The target was a bacterial FAD-binding PCMH-type domain-containing protein.

Target sequence: MILPDFKYRKAETVADAIGLYNEFNGKVRYLAGGTDLMPLLRYRLSTPAAVIDLKGIIDLSAVTAQDGWVTIGANVTLFALKQNQTIQDYFPVLYQSLEATACETLQMRGTIGGNLLQDTRCIEYNKSNDWRVARGFCLKMGGKTCNVVPGARVCLSNYCSDNALSLISLSATVRIQGPGGERTIPLEKIFSGKGGKPFALEPGEILTHIRIPMDKSKGAYEKLRVRKSIDYPLVAVAACVKGDHARICVGGIGPAPLVYDLTGLDTDRIVDASRGTYADAKAVRNTTLSPEYRKRMAGVLFRKAVNRALKEEE

Starting minibinder sequence: MLSDEEIKKEAEKYAELIIDELDEDETEFEFDFETSDLRFYTAYMELDPETRKFKAISYKNED

A model of the two together, with the target as the first chain:
């Protein structure tokens, strides 16, 4: 397997990265940790003119706690977050999702920014270019038809980041900088709901920081366990409980996480809300696990995560 | 509470949602499921060589 031809450039500031983006007329992929990008380049799923390395942007490499907020730079590694005492003390749901994320070696190289902005996955898309040409290009590749759901107008490939679910349950916001300026939005608002273009980011935008309120909370992260399916999108649920309110985020059942807010956390309320996630799931036959199993387990894991969070000591 | 046999029977019914997704050479697997009484389990499944059907050999409560 031969890597595509591209130029490699390092950025030392966010402004430098945006400048390089413009220099190559937007034919650029940003590189943070490299774990997702390297497989895509080897399969020729991405063919940029340049790869811009963001790891040298020091301003993005800190975790700080100030004025009731924890701010995480996008270049902070998953391993560094897992080892961070503030994360362990304040955000048990995030600690648990970090524990569930890939082996420790990949955690040392992968950044939180790269993890949040990972591409969606589908058994018909994550193949070599030669295979995809022989099969026929799907909607995500710019084709006119979905190879999984005939007649579908929208790609339903699955978003799989464990840590996005935890961060959304914690009411995290993200700072985004690009050629058109900067903006700060709730993390869940970056998702388009369309697997062909999974993020509602403007061309050239960089996610630079994640911010989390430092409120005391209880939390639990539940991920479906099926032996021999570790490489496939798995259903997962993050729940964060503050008082009688829970914020719950469900993933692995479509191109965007599902987000729920509950007030009043008795058993009947939790059961009723979990039925909503079955109805809302966008599961199709694009993984090795059946859509019906995934939809059922989304509801089960919803209840399990909320109940476990309620039992957690502060 | 469901009996041992009732839990295994529910596991085998749940496994029908998974079995078509296994590799052809898979003779055992494990999976999470919920019983009708809302208890959470991991089931351990093996292919019966005589009947060629997967059977629940054991399970673990994961609540």
């Amino acid at each position: 397997m031969i890597l595509p031809d591209f130029k490699y450039r390092k950025a030392e500031t966010v402004a430098d990265a945006i400048g390089l983006y413009n220099e190559f007329n937007g034919k650029v992929r940003y590189l943070a940790g490299g774990t997702d990008l390297m497989p895509l380049l080897r399969y020729r799923l991405s063919t940029p003119a340049a790869v811009i390395d963001l790891k040298g942007i020091i301003d993005l490499s800190a975790v700080t706690a100030q004025d009731g907020w924890v701010t995480i730079g996008a270049n902070v590694t998953l391993f560094a977050l897992k080892q961070n005492q503030t994360i362990q003390d304040y955000f048990p749901v995030l600690y648990q999702s970090l524990e569930a994320t890939a082996c420790e070696t990949l955690q040392m190289r992968g950044t939180i920014g790269g993890n949040l902005l990972q591409d969606t996955r589908c058994i018909e898309y994550n193949k070599s270019n030669d295979w995809r040409v022989a099969r026929g290009f799907c909607l995500k590749m710019g084709g006119k038809t979905c190879n999984v759901v005939p007649g579908a107008r929208v790609c339903l490939s699955n978003y799989c980041s464990d840590n996005a679910l935890s961060l959304i349950s914690l009411s995290a916001t993200v700072r985004i900088q690009g050629p058109g300026g900067e903006r700060t939005i709730p993390l869940e608002k970056i998702f388009s709901g369309k697997g062909g273009k999974p993020f509602a980011l403007e061309p050239g935008e960089i996610l630079t920081h994640i911010r989390i309120p430092m409120d005391k909370s209880k939390g639990a992260y539940e991920k479906l366990r099926v032996r021999k399916s570790i490489d496939y999108p798995l259903v997962a649920v993050a729940a964060c409980v503050k008082g009688d309110h829970a914020r719950i985020c469900v993933g692995g059942i479509g191109p965007a996480p599902l987000v729920y807010d509950l007030t009043g956390l008795d058993t009947d309320r939790i059961v009723d809300a979990s039925r909503g996630t079955y109805a809302d799931a966008k599961a199709v036959r694009n993984t090795t696990l059946s859509p019906e199993y995934r939809k059922r387990m989304a509801g089960v894991l919803f209840r399990k995560a909320v109940n476990r969070a309620l039992k957690e000591e502060e | 509470m469901l009996s041992d046999e009732e839990i295994k029977k529910e596991a085998e019914k749940y496994a029908e949602l998974i079995i078509d997704e296994l590799d052809e050479d898979e003779t055992e697997f494990e999976f999470d499921f919920e019983t009708s009484d809302l208890r959470f389990y991991t089931a351990y499944m093996e292919l019966d060589p005589e009947t060629r059907k997967f059977k629940a050999i054991s399970y673990k409560n994961e609540d």

All structures were computed rather than measured, and every effect on binding is likewise a prediction.

Incorporating Y14H reduced predicted affinity, so the starting design remained the template, the best design so far and the basis for the next variant. In the binder's first helix, Tyr14 had rested against target Tyr293 and Arg296. Histidine offers a smaller, more polar ring that may have covered them less well, but the variant could not be placed reliably on the target.

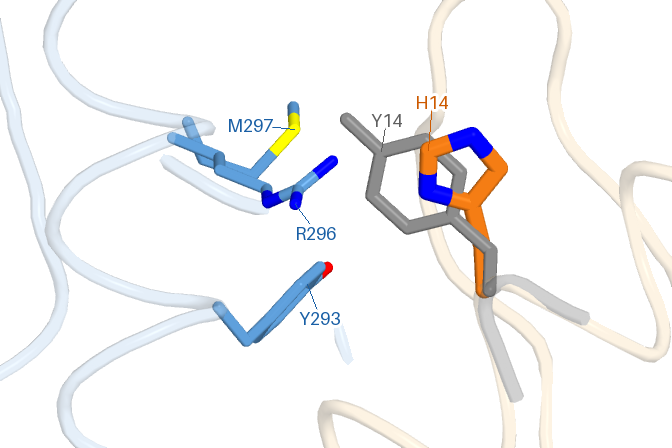
Y14H beside target Tyr293, Arg296 and Met297, with the old side chain gray, the new one orange and target residues blue. Each close-up shows one of several predicted models, with close polar atoms joined by dashes; a bond that most other predictions lack is treated as absent in the text.

Introducing E21Q+D32E+F40Y gave no real shift in predicted binding, and the template stood. Binder Glu21, in the helix, and Asp32, in the first strand, had formed salt bridges with target Arg285 and Arg225, respectively. Phe40, in the second strand, had lain against target Met297, Val300, Leu301 and Lys304. All three edits were chemically conservative, which may explain the tolerance, although the new contacts were uncertain.

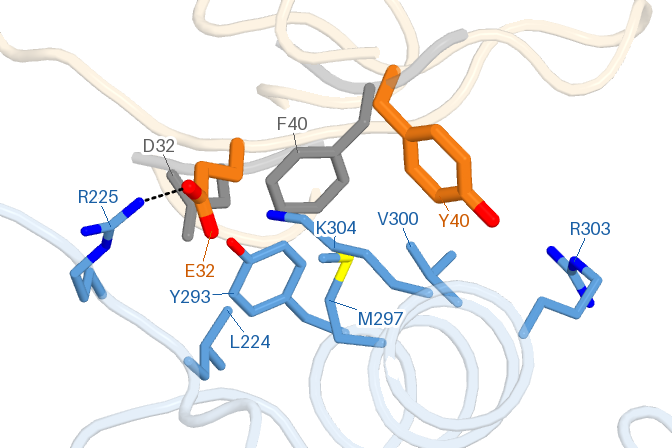
D32E and F40Y, with target residues including Arg225, Val300 and Lys304.

Given Y14S+E34P, the variant was expected to fall short of the template in binding the target. Glu34, in the binder's first strand, had touched target Val300 and paired with Arg303. Proline removed that charge and generally suits strands poorly, while serine removed the ring at position 14. Either could have been costly, and no dependable model of the complex emerged.

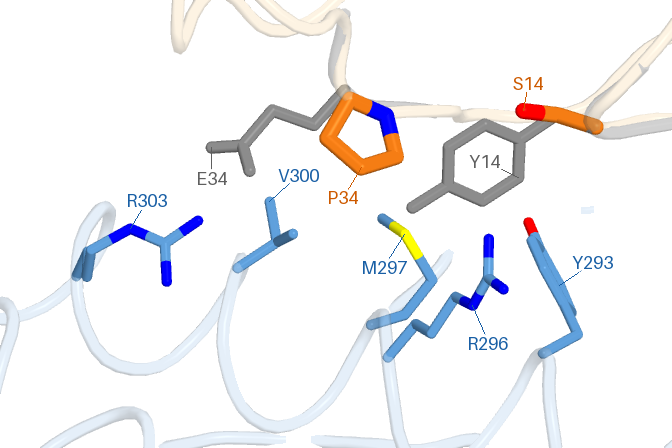
Y14S+E34P laid onto the template's pose, near target Tyr293, Arg296, Val300 and Arg303.

Against the template, D32N+E34L was predicted to bind more weakly. The edits removed two negative charges from the binder's first strand, the partners of target Arg225 and Arg303. Poorer complementarity to this basic surface was a plausible cause, but the binding geometry was unresolved and neither edit was tested alone.

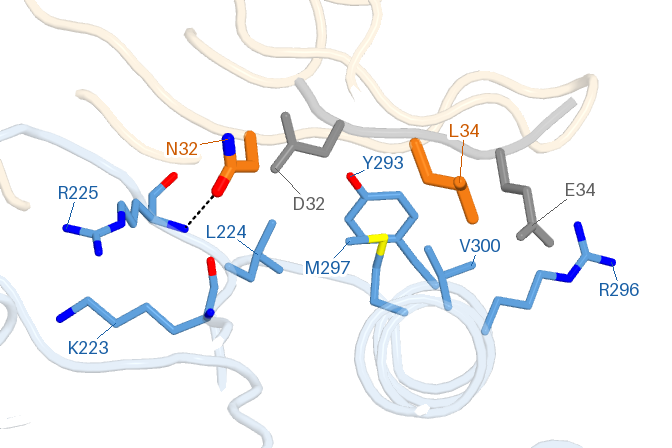
D32N+E34L, with target residues including Arg225, Tyr293 and Val300.

For Y14W, the predicted consequence was a large improvement in binding, and the variant became the template. Binder Trp14 kept the tyrosine's contacts with target Tyr293 and Arg296 and also reached Met297. Elsewhere, binder Asp23 gained a salt bridge to target Lys228. Set beside the histidine result, this single edit suggested that a broader, more hydrophobic ring covered this face of the target helix better.

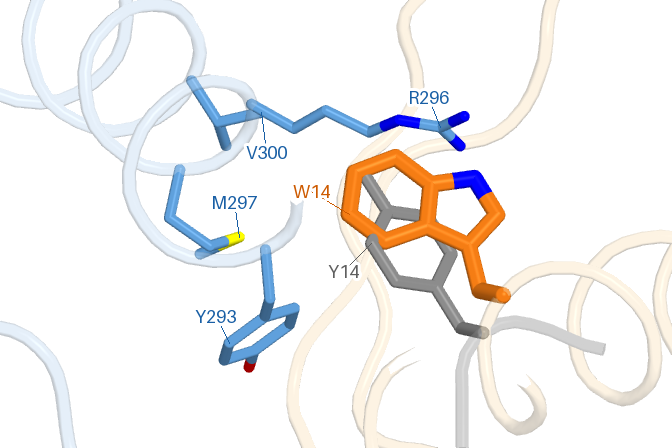
Y14W beside target Tyr293, Arg296, Met297 and Val300.

Incorporating E21F+D32Q+F40L boosted predicted affinity, and all three edits were carried forward. Binder Phe21 gave up the salt bridge to target Arg285 and instead lay across that residue and Thr288, Leu289 and Ser290. Binder Gln32 exchanged its ion pair with target Arg225 for a hydrogen bond to that residue's backbone and packing against Leu224 and Arg225.

The smaller Leu40 kept only target Lys304, losing Met297 and Val300, while binder Glu62 gained a backbone hydrogen bond to Lys304. Wider packing on the target's loops may have outweighed two salt bridges, which often contribute little when exposed to water, but the credit could not be divided among the edits.

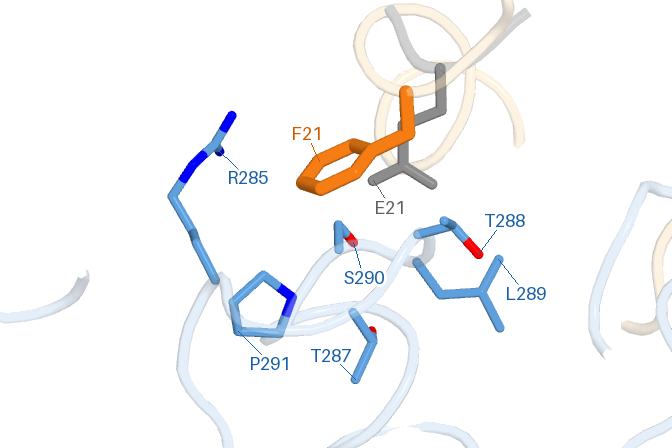
E21F beside the target loop containing Arg285, Thr288, Leu289 and Ser290.

Introducing F31N+E62Q brought a steep decline in predicted binding. Phe31, in the binder's first strand, had packed against target Tyr293, which the small, polar Asn31 only grazed. Near the binder's C terminus, Gln62 preserved the backbone hydrogen bond to target Lys304. Binder Gln32 gained contact with target Met297, while binder Glu26 lost its salt bridge to target Lys228. The loss of aromatic packing seemed the likeliest cause.

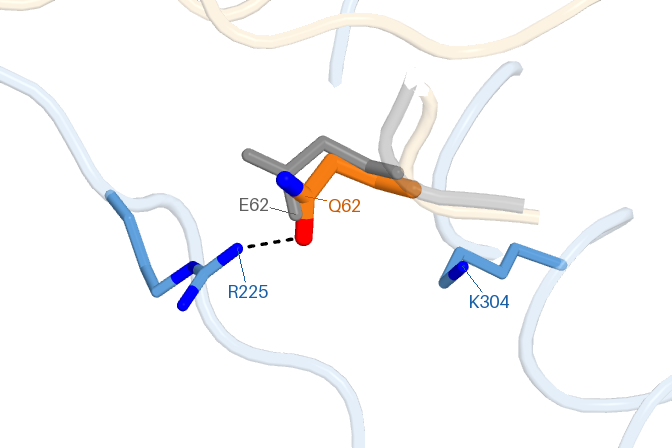
E62Q beside target Arg225 and Lys304.

Given I18L, the variant was expected to bind about as well as the template, which kept Ile18. Both side chains reached from the binder's helix to target Tyr293. The site apparently tolerated a change in branching when size and hydrophobicity were conserved.

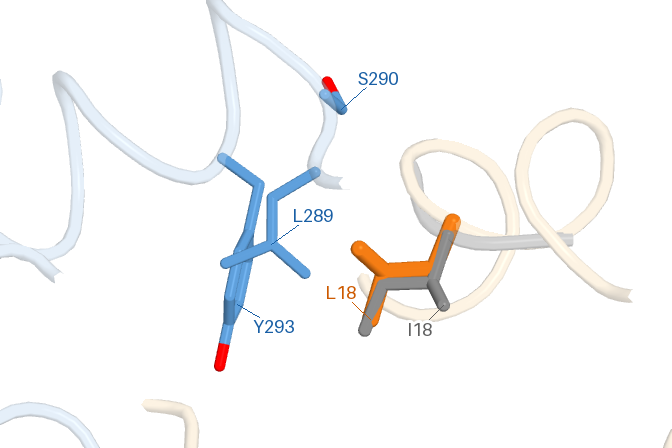
I18L beside target Leu289, Ser290 and Tyr293.

Compared with the template, L17W+E34Q was far weaker in predicted binding. In the binder's helix, Trp17 reproduced the leucine's backbone hydrogen bond to target Ser290 and its packing against Glu292, Tyr293 and Arg296, so the added bulk found no new partner. Binder Gln34 stayed on target Val300 but held Arg303 by a hydrogen bond in place of a salt bridge. Crowding or the lost charge may have mattered, though such similar contacts did not account for the size of the drop.

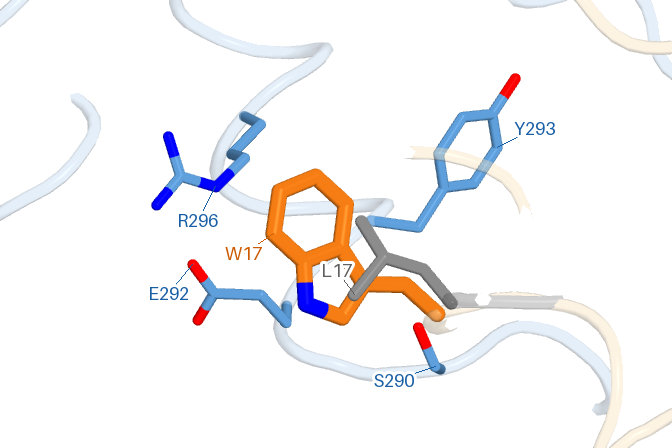
L17W beside target Ser290, Glu292, Tyr293 and Arg296.

In the case of W14F+L17K+E34P, predicted binding worsened. The binder shifted on the target, with Phe14 retaining only target Tyr293 and Lys17 scarcely reaching Thr288 and Leu289. Binder Pro34 lay against target Tyr293, Arg296 and Met297, with a backbone hydrogen bond to Arg296 but no bridge to Arg303.

New contacts appeared, including a salt bridge from binder Glu10 to target Arg296, but binder Ile18 left target Tyr293 and binder Phe21 left target Arg285 and Ser290. The new arrangement apparently failed to make up for the helix's lost packing.

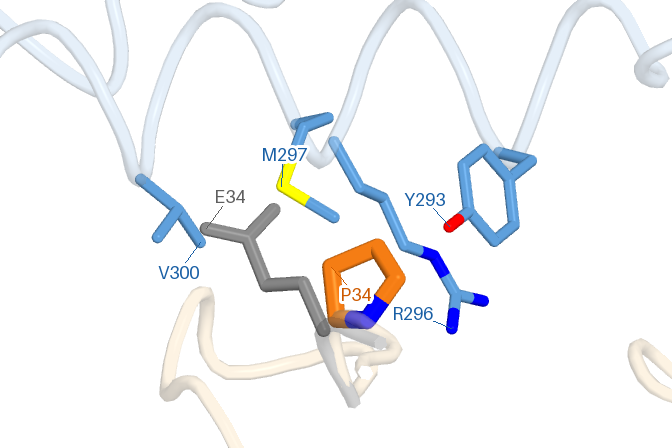
E34P near target Tyr293, Arg296 and Met297, with the old binder laid onto the new pose.

Incorporating Q32M+L38M raised predicted affinity greatly, making this variant the template. Binder Met32 kept the packing against target Leu224 and Arg225 and the backbone hydrogen bond to Tyr293, and now bonded to Arg225 backbone to backbone. In the binder's second strand, Met38 settled against target Arg303, which leucine had only brushed.

Binder Phe21 also gained a backbone hydrogen bond to target Arg227, and binder Phe31 reached target Val226, although binder Glu26 lost its bridge to target Lys228 and binder Glu30 its packing against target Arg227. Flexible, unbranched methionines may have let the strands seat more closely, but neither edit was isolated.

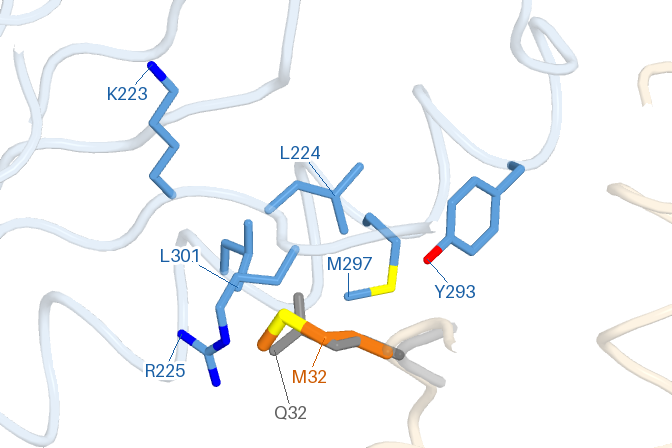
Q32M, with target residues including Leu224, Arg225, Tyr293 and Met297.

Introducing I18W+F31Y+E34Y produced a sharp fall in predicted binding. Binder Ile18 and Phe31 had shared target Tyr293 and touched Arg227 and Val226, respectively. Enlarging both may have overfilled that space, while Tyr34 removed the charge facing target Arg303. With no trustworthy placement of the variant, these explanations remained conjecture.

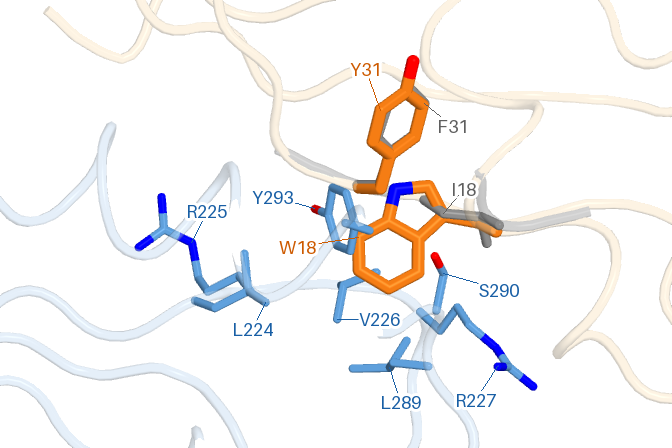
I18W and F31Y laid onto the template's pose, near target Val226, Arg227 and Tyr293.

Given I18M+F31L, the variant was expected to bind less well than the template. Both binder positions held on to target Tyr293, but Met18 traded target Arg227 for Leu289 and Ser290, and Leu31 lost target Val226. Binder Phe21, Leu22 and Glu26 also lost their links to Arg227. Gains elsewhere, including a restored bridge from Glu26 to target Lys228, seemingly did not offset the looser hold on Val226 and Arg227.

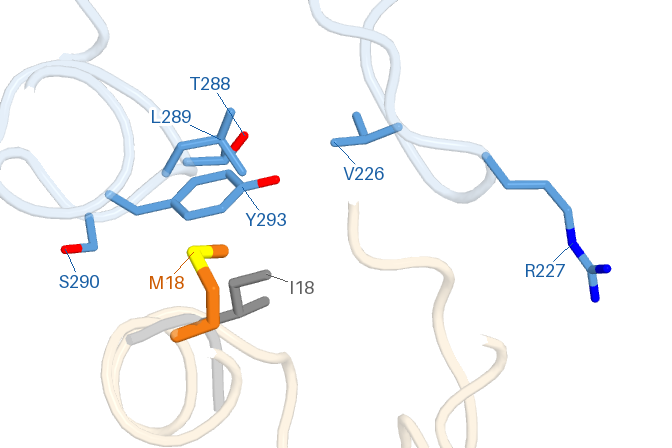
I18M, with target residues including Arg227, Leu289, Ser290 and Tyr293.

Against the template, E30K came out weaker in predicted binding. This position in the binder's first strand kept its main-chain hydrogen bond with target Arg227. However, binder Phe29 lost contact with that arginine, and binder Met32 lost its main-chain bond with target Arg225. A positive charge near two arginines may have repelled them and loosened the neighboring backbone pairing.

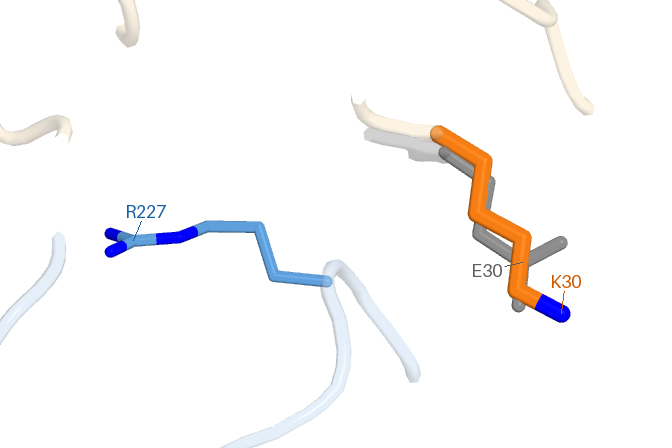
E30K beside target Arg227.

For L17I+I18M, the predicted consequence was much poorer binding. Binder Ile17 kept all the leucine's partners, while Met18 again left target Arg227 for Leu289. Binder Phe21, Leu22 and Glu26 once more lost Arg227, although binder Glu30 gained packing and a salt bridge there. The recurrence pointed to Met18 as a disturbance around this arginine. Isoleucine, branched close to the backbone, may also have suited the helix less well than leucine at position 17.

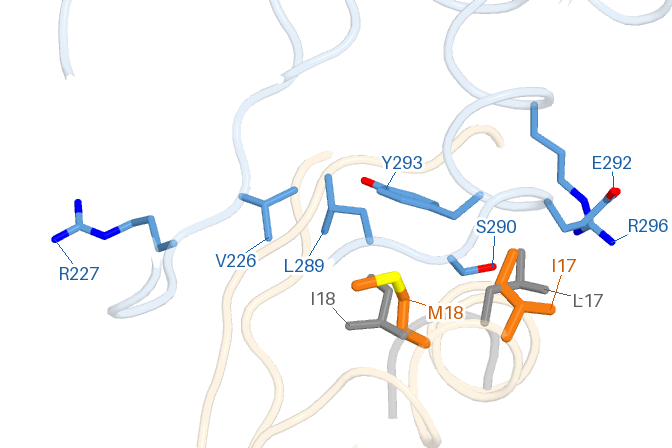
L17I+I18M, with target residues including Arg227, Leu289, Glu292 and Tyr293.

Incorporating F29L+D63F greatly reduced predicted affinity. Phe29, in the binder's first strand, had lain against target Arg227, and the binder's terminal Asp63 had formed a salt bridge with target Lys304. Neither replacement kept a stable contact, and binder Phe21 and Leu22 lost their links to Arg227 as well. An aromatic face can engage an arginine as leucine cannot, but the missing terminal side-chain charge could also have contributed.

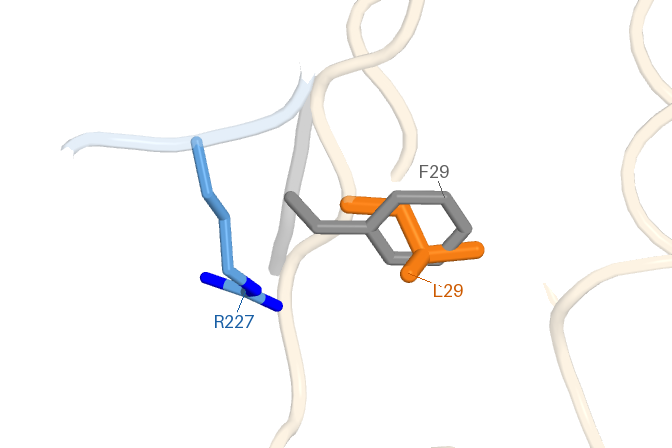
F29L beside target Arg227.

The best design overall carried Y14W+E21F+D32M+L38M+F40L, with position 32 having passed through glutamine. It was predicted to bind far better than the starting design, and its interface was modeled with confidence.

Final sequence: MLSDEEIKKEAEKWAELIIDFLDEDETEFEFMFETSDMRLYTAYMELDPETRKFKAISYKNED

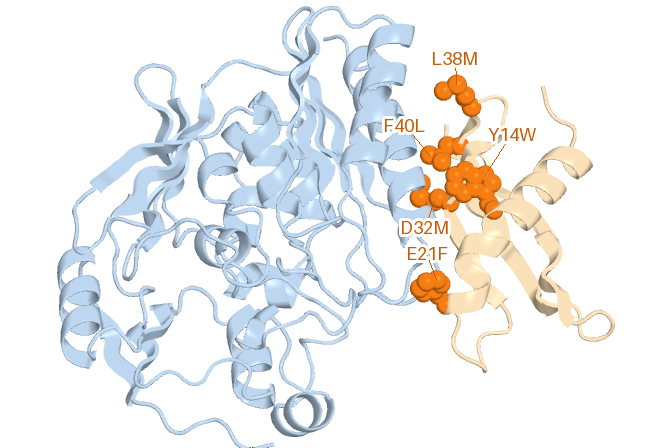
The whole final complex, with the target pale blue, the binder pale orange and side chains that differ from the start as orange spheres.

Taken together, the predictions favored a hydrophobic cluster around target Tyr293: a large aromatic at binder position 14, leucine at 17, isoleucine or leucine at 18, and phenylalanine at 31. Trp14 was the only gain traced to a single edit. As parts of combined edits, the models also favored binder Phe21 across the target loop from Arg285 to Ser290, Met32 along target Leu224 and Arg225, and Met38 against target Arg303, with leucine sufficing at binder position 40.

Target Arg227 formed a second center, held by binder Ile18, Leu22, Glu26 and Phe29 and by the backbones of Phe21 and Glu30. The favored design met the other basic residues with acids, pairing binder Glu34, Glu62 and Asp63 with target Arg303, Arg225 and Lys304, respectively, although the acids at positions 21 and 32 were dispensable.

The predictions disfavored a smaller side chain at binder position 14 and a positive charge at 30. On the less direct evidence of combined edits, they also argued against methionine or tryptophan at 18 and against replacing the binder's Leu17, Phe29, Phe31 or Glu34.